Scientist: The target is a NADAR domain-containing protein from Bdelloidea: MCIWTPNHLKKKQVMSFNIRSQLSSFETELINRVHAHFPNNEPTKFLFFYTKASPFGNFYPSIIIDNGIQFHCTEQYMMYHKAKLFNDDETAQKILEATTPGKCRGLGRQVNHFNETVWTNNRTRIVSDGNYLKFTQHADLKEQLLNHQDTLFVEASPTDTIWGIGLAEDDPLIKQRSTWKGLNLMGYLLTDIAYRLRNEN

The starting design is an 81-residue minibinder: LKELAEDAKEFLDKVLTVILYSDDEEMRKILKELYPEAYKGYIAFEEILKSGDLDSPENIKKMEKFLEAMKKLKSEYTRWH

Co-folded model of the target and the binder:
């Protein structure tokens, strides 16, 4: 009869550890919802984006107003709400005062009391909310987003396997979704926003 | 456990790509600091799996060290993305 010992419990902890990036229920539902809009639940057309100058990226300058607060890009929006999520009002204020997307990103990475599970469960909703505001408050950007019918947006970042696919735009493997090394959460939220906006009209 | 080793290798490769190619200097610095201990733990973990000796106190301690190093690295990766 097996008796639980400290070493047995330690072995069980190692065996149960999951190193893979986990999807939240929101992220799982988002991905499934987006796929359901394509024939056979599979996209065949892709729009790859990556540069900081891309209008589909969070660094792109775009004034966003939400509940009387002004943001100069969706990166600032995301990092402000990350700070608020962890009740770090000091960092949230510094983010509002930051004048570049890079400074906003740096401050957001220094948010106190960061918890990986809490961030994972909220990150994609926050970024989706910010991008919804961006693409509804700027008619020219809305037009660009909606000009890609039947297309999955794809963040072709060689180094970001959460928001992007972990492959560069010039990688020959990029056109086969089975080769992607990242979740493409940025691509999925943009595709979902495009679908939502088409159906609101 | 074999699946954990495969996932660990894949994750370490993702971190190494960031260390080598990202233009985010602060992220590279933090990950570069943590990567060696995680890689060392991974190599020890692979050796333990190959040996088949999963129950000795020494090997359990090595597996714990691997787990702790990988948790730190993953937490920072998530923070910076």
């Amino acid at each position: 009869m097996c008796i639980w010992t400290p070493n047995h419990l330690k072995k069980k902890q190692v065996m149960s550890f999951n190193i893979r990036s986990q999807l939240s229920s929101f992220e799982t539902e988002l991905i499934n919802r987006v796929h359901a809009h394509f024939p056979n639940n599979e996209p065949t057309k892709f729009l790859f984006f990556y540069t900081k100058a891309s209008p589909f990226g969070n660094f792109y300058p775009s004034i966003i107003i939400d509940n009387g607060i002004q943001f100069h890009c969706t990166e600032q929006y995301m990092m402000y709400h990350k700070a608020k999520l962890f009740n770090d009002d000091e960092t949230a204020q510094k983010i509002l005062e930051a004048t570049t997307p890079g400074k906003c990103r740096g401050l957001g990475r220094q948010v106190n009391h960061f918890n990986e599970t809490v961030w994972t469960n909220n990150r994609t909703r926050i970024v989706s909310d910010g991008n919804y505001l961006k693409f509804t408050q700027h008619a020219d950007l809305k037009e660009q987003l909606l000009n890609h019918q039947d297309t999955l947006f794809v963040e072709a970042s060689p180094t970001d396997t959460i928001w992007g696919i972990g492959l560069a735009e010039d990688d020959p493997l990029i056109k086969q979704r089975s080769t992607w090394k990242g979740l493409n959460l940025m691509g999925y939220l943009l595709t979902d926003i495009a679908y939502r906006l088409r159906n609101e009209n | 456990l074999k699946e954990l080793a495969e996932d660990a290798k894949e994750f370490l490769d993702k971190v190494l790509t960031v260390i080598l190619y990202s233009d985010d200097e602060e992220m590279r610095k933090i990950l570069k600091e943590l990567y060696p201990e995680a890689y060392k733990g991974y190599i020890a973990f692979e050796e333990i799996l190959k040996s088949g000796d999963l129950d000795s106190p020494e090997n359990i301690k090595k597996m714990e060290k691997f787990l702790e190093a990988m948790k730190k690295l993953k937490s920072e990766y998530t923070r910076w993305h």

What is the site like?

Colleague: It includes hydrophobic target residues such as F17, I19 and F114, charged ones such as R105, R109 and E116, and a loop from P158 to W163. All structures and changes in binding here come from computation, not measurement.

Scientist: What do L67→W and Y77→Q do in the binder's third helix?

Colleague: Together they are predicted to impair binding. Neither this variant nor the start has a reliable placement on the target, so contacts cannot say why. The start remains our baseline, the best design so far.

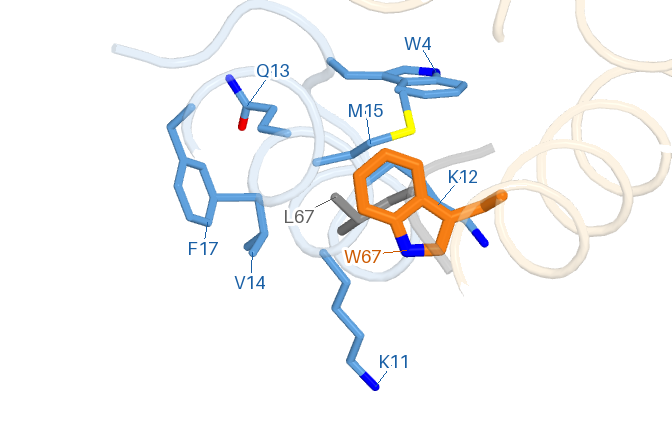
L67→W, with the old side chain gray, the new one orange, and target residues including M15 and F17 blue. Here and below, any dashes link polar atoms that lie close in one sampled model; the description keeps to bonds found in a majority of the models.

Scientist: And H81→R, at the binder's C-terminus?

Colleague: Predicted binding is essentially unchanged. The binder's placement is still uncertain, and H81 stays.

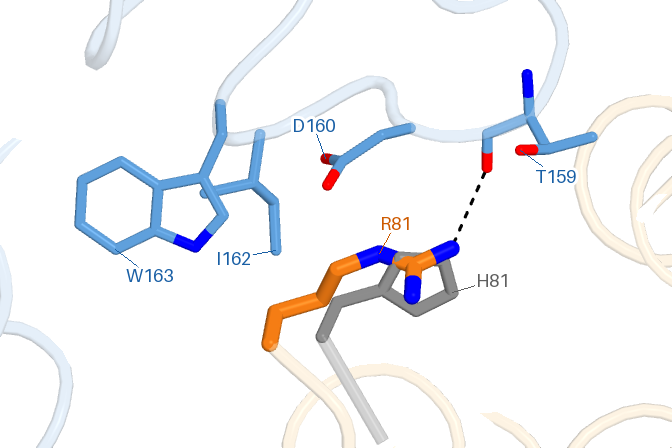
H81→R with target T159, D160, I162 and W163.

Scientist: What about E64→Q in helix 3?

Colleague: Computed binding stays about level. Removing the negative charge yields no trustworthy interface, and the substitution is dropped.

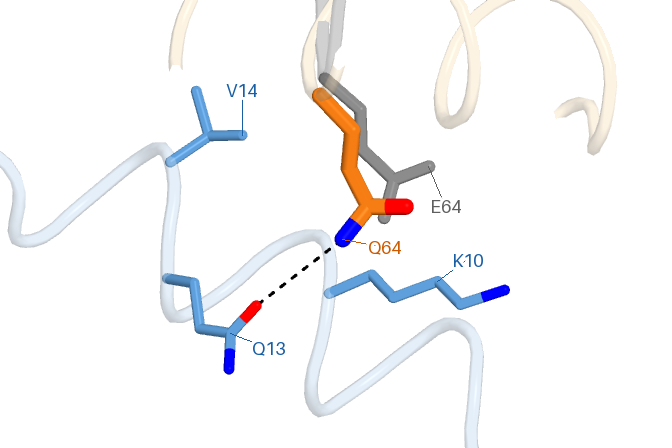
E64→Q with target K10, Q13 and V14.

Scientist: And reversing that charge with E64→R?

Colleague: Again, predicted binding hardly moves. Acidic, neutral and basic side chains all leave the docking unresolved, so E64 remains.

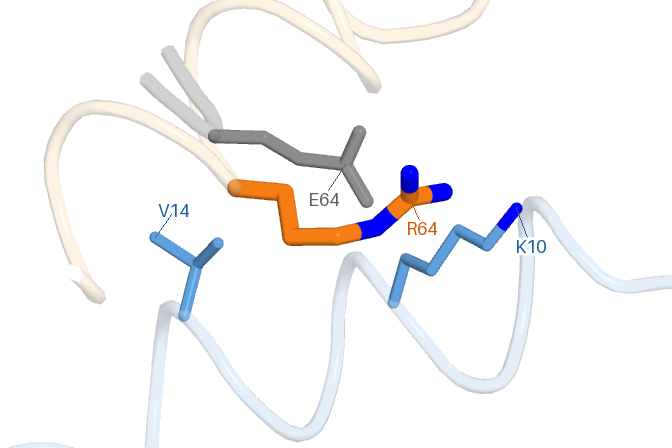
E64→R with target K10 and V14.

Scientist: The next step pairs E3→K with F11→L in helix 1.

Colleague: Computed binding is much the same. With a reversed charge and a smaller hydrophobic side chain, there are still no dependable contacts. Neither is kept.

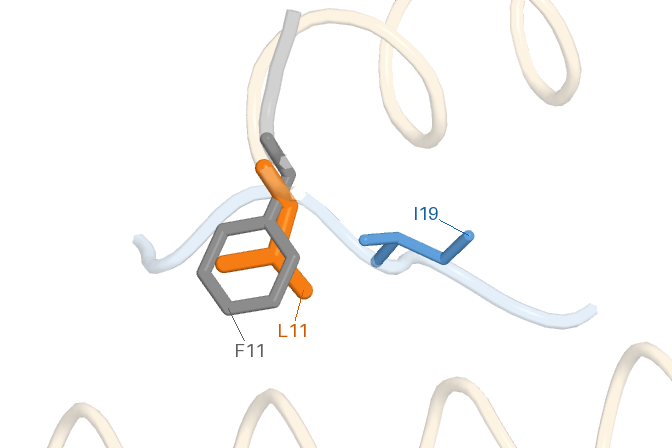
F11→L with target I19.

Scientist: How does R79→Y in helix 3 fare?

Colleague: Predicted binding is reduced, so R79 stays. An aromatic ring replaces a positive charge, but without a credible complex the cause is unclear.

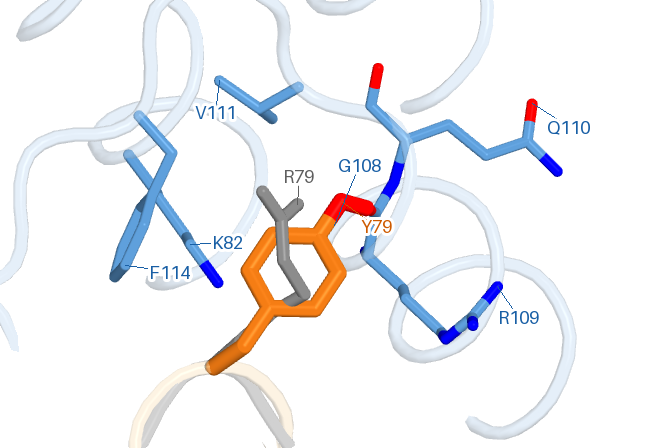
R79→Y with target K82, R109, V111 and F114.

Scientist: And D55→L, in a binder loop?

Colleague: It leaves computed binding about where it was. The added hydrophobic surface doesn't settle the binder's position, and the baseline is still the start.

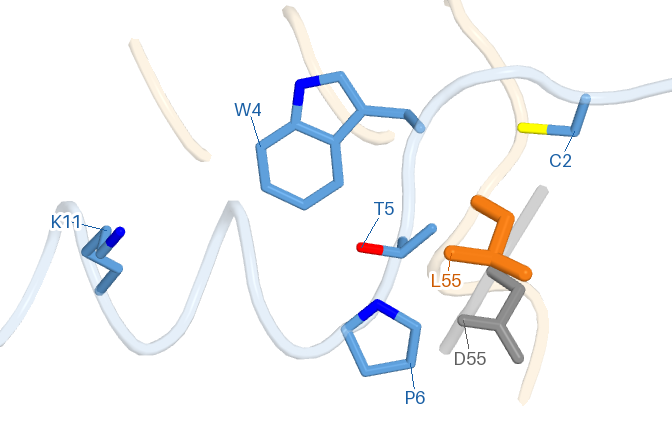
D55→L with target W4, T5 and P6.

Scientist: What happens with T78→I in helix 3?

Colleague: Computed binding goes up. The previously unplaced binder now has a credible position, with its I78 against target E116. Isoleucine may suit the nonpolar stem of that glutamate, and it favors a helix more than threonine does. This becomes the baseline.

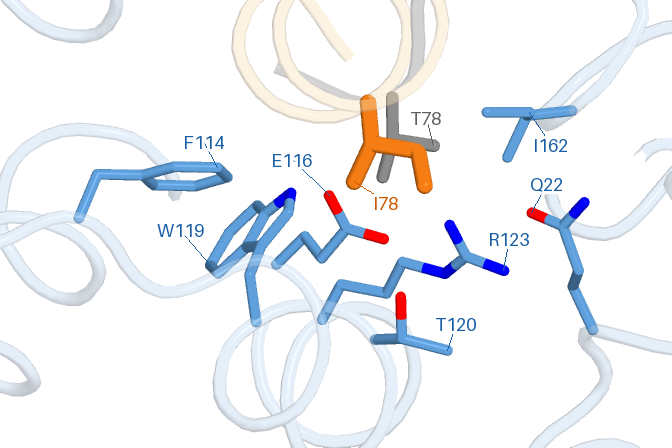
T78→I with target F114, E116 and W119.

Scientist: Then K14→M in helix 1?

Colleague: Predicted binding is greatly improved, and M14 is kept. The lysine lies against target T161 and K181, hydrogen-bonding to the latter's backbone, while methionine retains only the T161 contact. Removing a positive charge beside target K181 plausibly outweighs the lost bond. Elsewhere, binder E10 gains a salt bridge to target R20, and binder K74 loses its packing against target Q22.

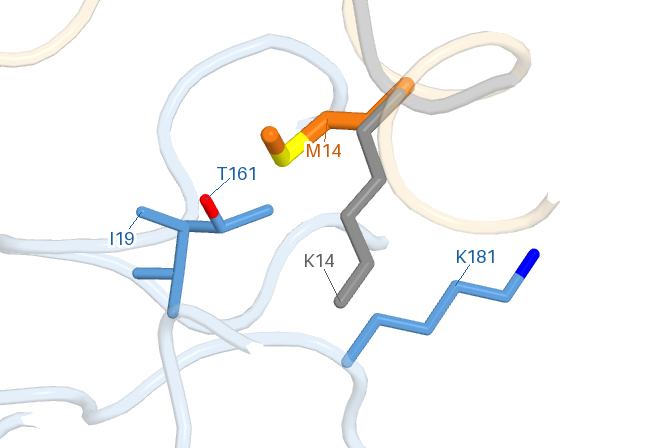
K14→M with target I19, T161 and K181.

Scientist: What does S75→H do in helix 3?

Colleague: The design is predicted to bind more tightly, so H75 joins the baseline. Serine only grazes target E116, whereas histidine hydrogen-bonds to it and rests against target F114. A polar ring seems well suited to that mixed patch. The backbone of binder W80 also gains a hydrogen bond to target R105.

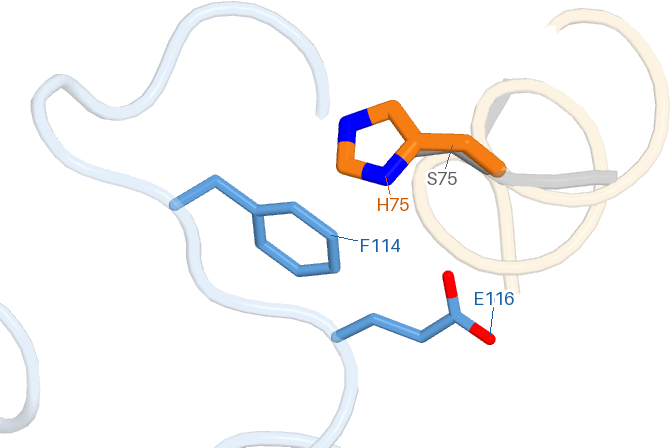
S75→H with target F114 and E116.

Scientist: How does H81→R fare on this baseline?

Colleague: Computed binding goes down sharply, and H81 stays. Histidine sits against target I162, its backbone bonded to target W163. Arginine keeps that bond and adds contacts, including salt bridges to target E75 and D160. However, it gives up I162 and comes close to target R105, which loses its bond to binder W80. Repulsion and lost packing probably outweigh the gains. Earlier, this substitution may have had no settled interface to disturb.

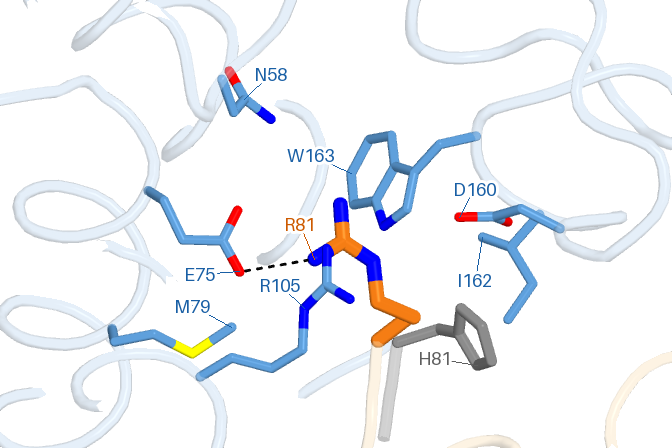
H81→R with target E75, R105, D160, I162 and W163.

Scientist: And T17→P in helix 1?

Colleague: It is predicted to impair binding severely and is discarded. Both residues only brush target P158 and T159, so local contacts don't explain it. Proline lacks a backbone NH and may distort the helix. Consistent with a wider shift, target R109 trades its salt bridge with binder E76 for one with binder D24, and binder W80's backbone bond moves from target R105 to R109.

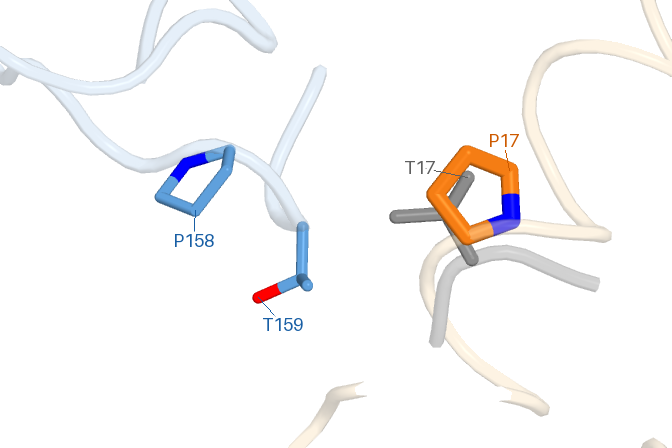
T17→P with target P158 and T159.

Scientist: What about L1→M at the N-terminus together with M14→L?

Colleague: Predicted binding is improved, and both carry forward. Binder position 1 stays peripheral, skimming target L9. Binder L14 keeps the contact with target T161 and adds T159, whose backbone gains a hydrogen bond from binder Y77. Branched leucine may fit this loop more snugly, but neither substitution is tested alone.

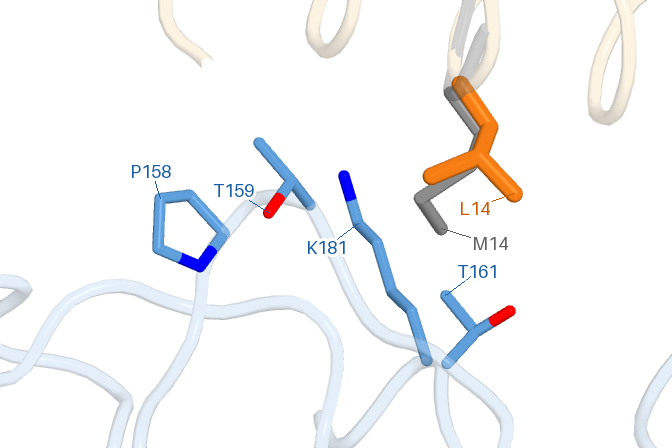
M14→L with target P158, T159, T161 and K181.

Scientist: And E10→D in helix 1?

Colleague: Computed binding shows no real change. The shorter aspartate loses the salt bridge to target R20 and finds no lasting partner, which suggests that bridge contributes little. The baseline keeps E10.

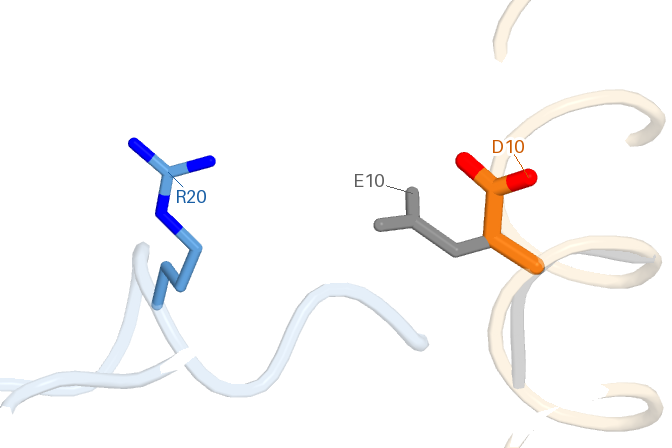
E10→D with target R20.

Scientist: The next step combines D7→E in helix 1 with I30→M in helix 2.

Colleague: That design is predicted to bind far more weakly, so neither is kept. Binder E7 retains the contact with target F17, reaches N18, and hydrogen-bonds to S16 and the F17 backbone. But target R109 loses its packing against binder positions 30 and 79, and again switches its salt bridge from binder E76 to D24. That disruption may be the cost, though the substitutions' effects cannot be separated.

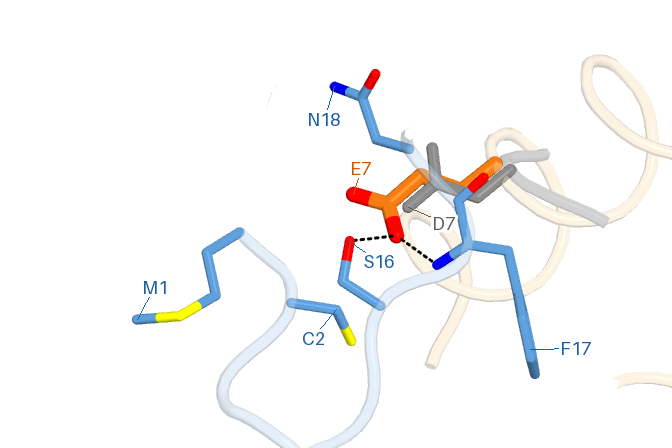
D7→E with target S16, F17 and N18.

Scientist: What does E26→R do in helix 2?

Colleague: Computed binding goes down, and E26 stays. Glutamate makes only glancing contact with target G106 and Q110, while arginine hydrogen-bonds to the backbone of target G102. The contacts alone don't explain the drop, but a positive charge may be unwelcome along a target stretch carrying K103, R105 and R109.

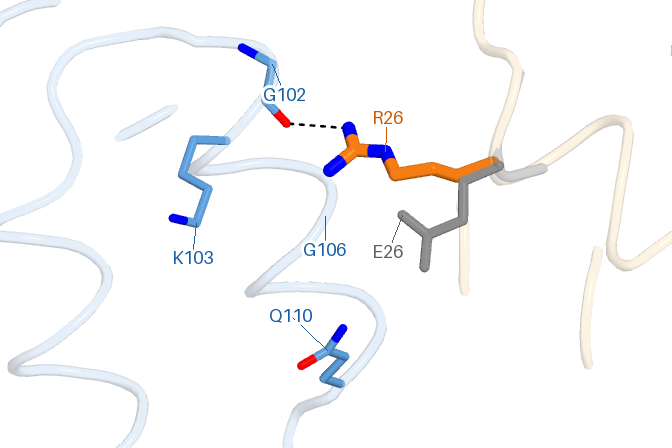
E26→R with target G102, K103, G106 and Q110.

Scientist: Which design is best overall?

Colleague: The one carrying L1→M, K14→L, S75→H and T78→I, with a confidently modelled interface and far better predicted binding than the start: MKELAEDAKEFLDLVLTVILYSDDEEMRKILKELYPEAYKGYIAFEEILKSGDLDSPENIKKMEKFLEAMKKLKHEYIRWH

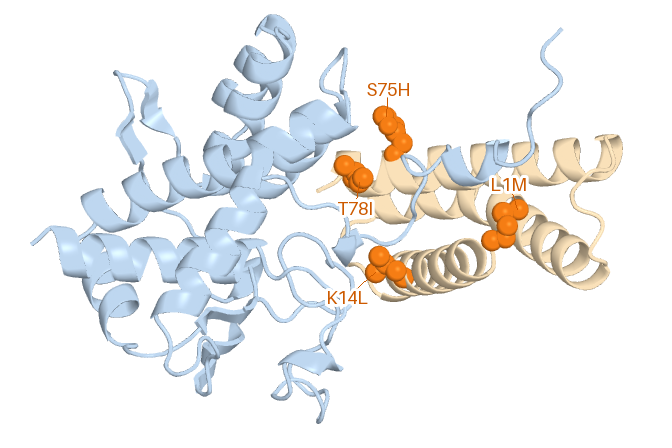
The final complex, with the target pale blue, the binder pale orange, and side chains that differ from the start as orange spheres.

Scientist: So what does this target want from a binder?

Colleague: The predictions favor close packing at the end of binder helix 3: nonpolar I78 against target E116, a hydrogen-bonding ring at 75 for target F114 and E116, and histidine at 81 against target I162. They also favor an uncharged, hydrophobic side chain at binder position 14, beside target T159 and T161, where binder Y77 supplies hydrogen bonds.

In the model, binder L4, F11, L67 and M70 cover the target's hydrophobic L9, F17 and I19, while binder I30, E76, R79 and W80 surround target R109, though their individual contributions are not established.

The predictions argue against proline at binder position 17, arginine at 26 or 81 near the target's basic helix, and changes that rearrange the contacts around target R105 and R109. Extra salt bridges or hydrogen bonds need not improve computed binding, especially when existing packing is lost.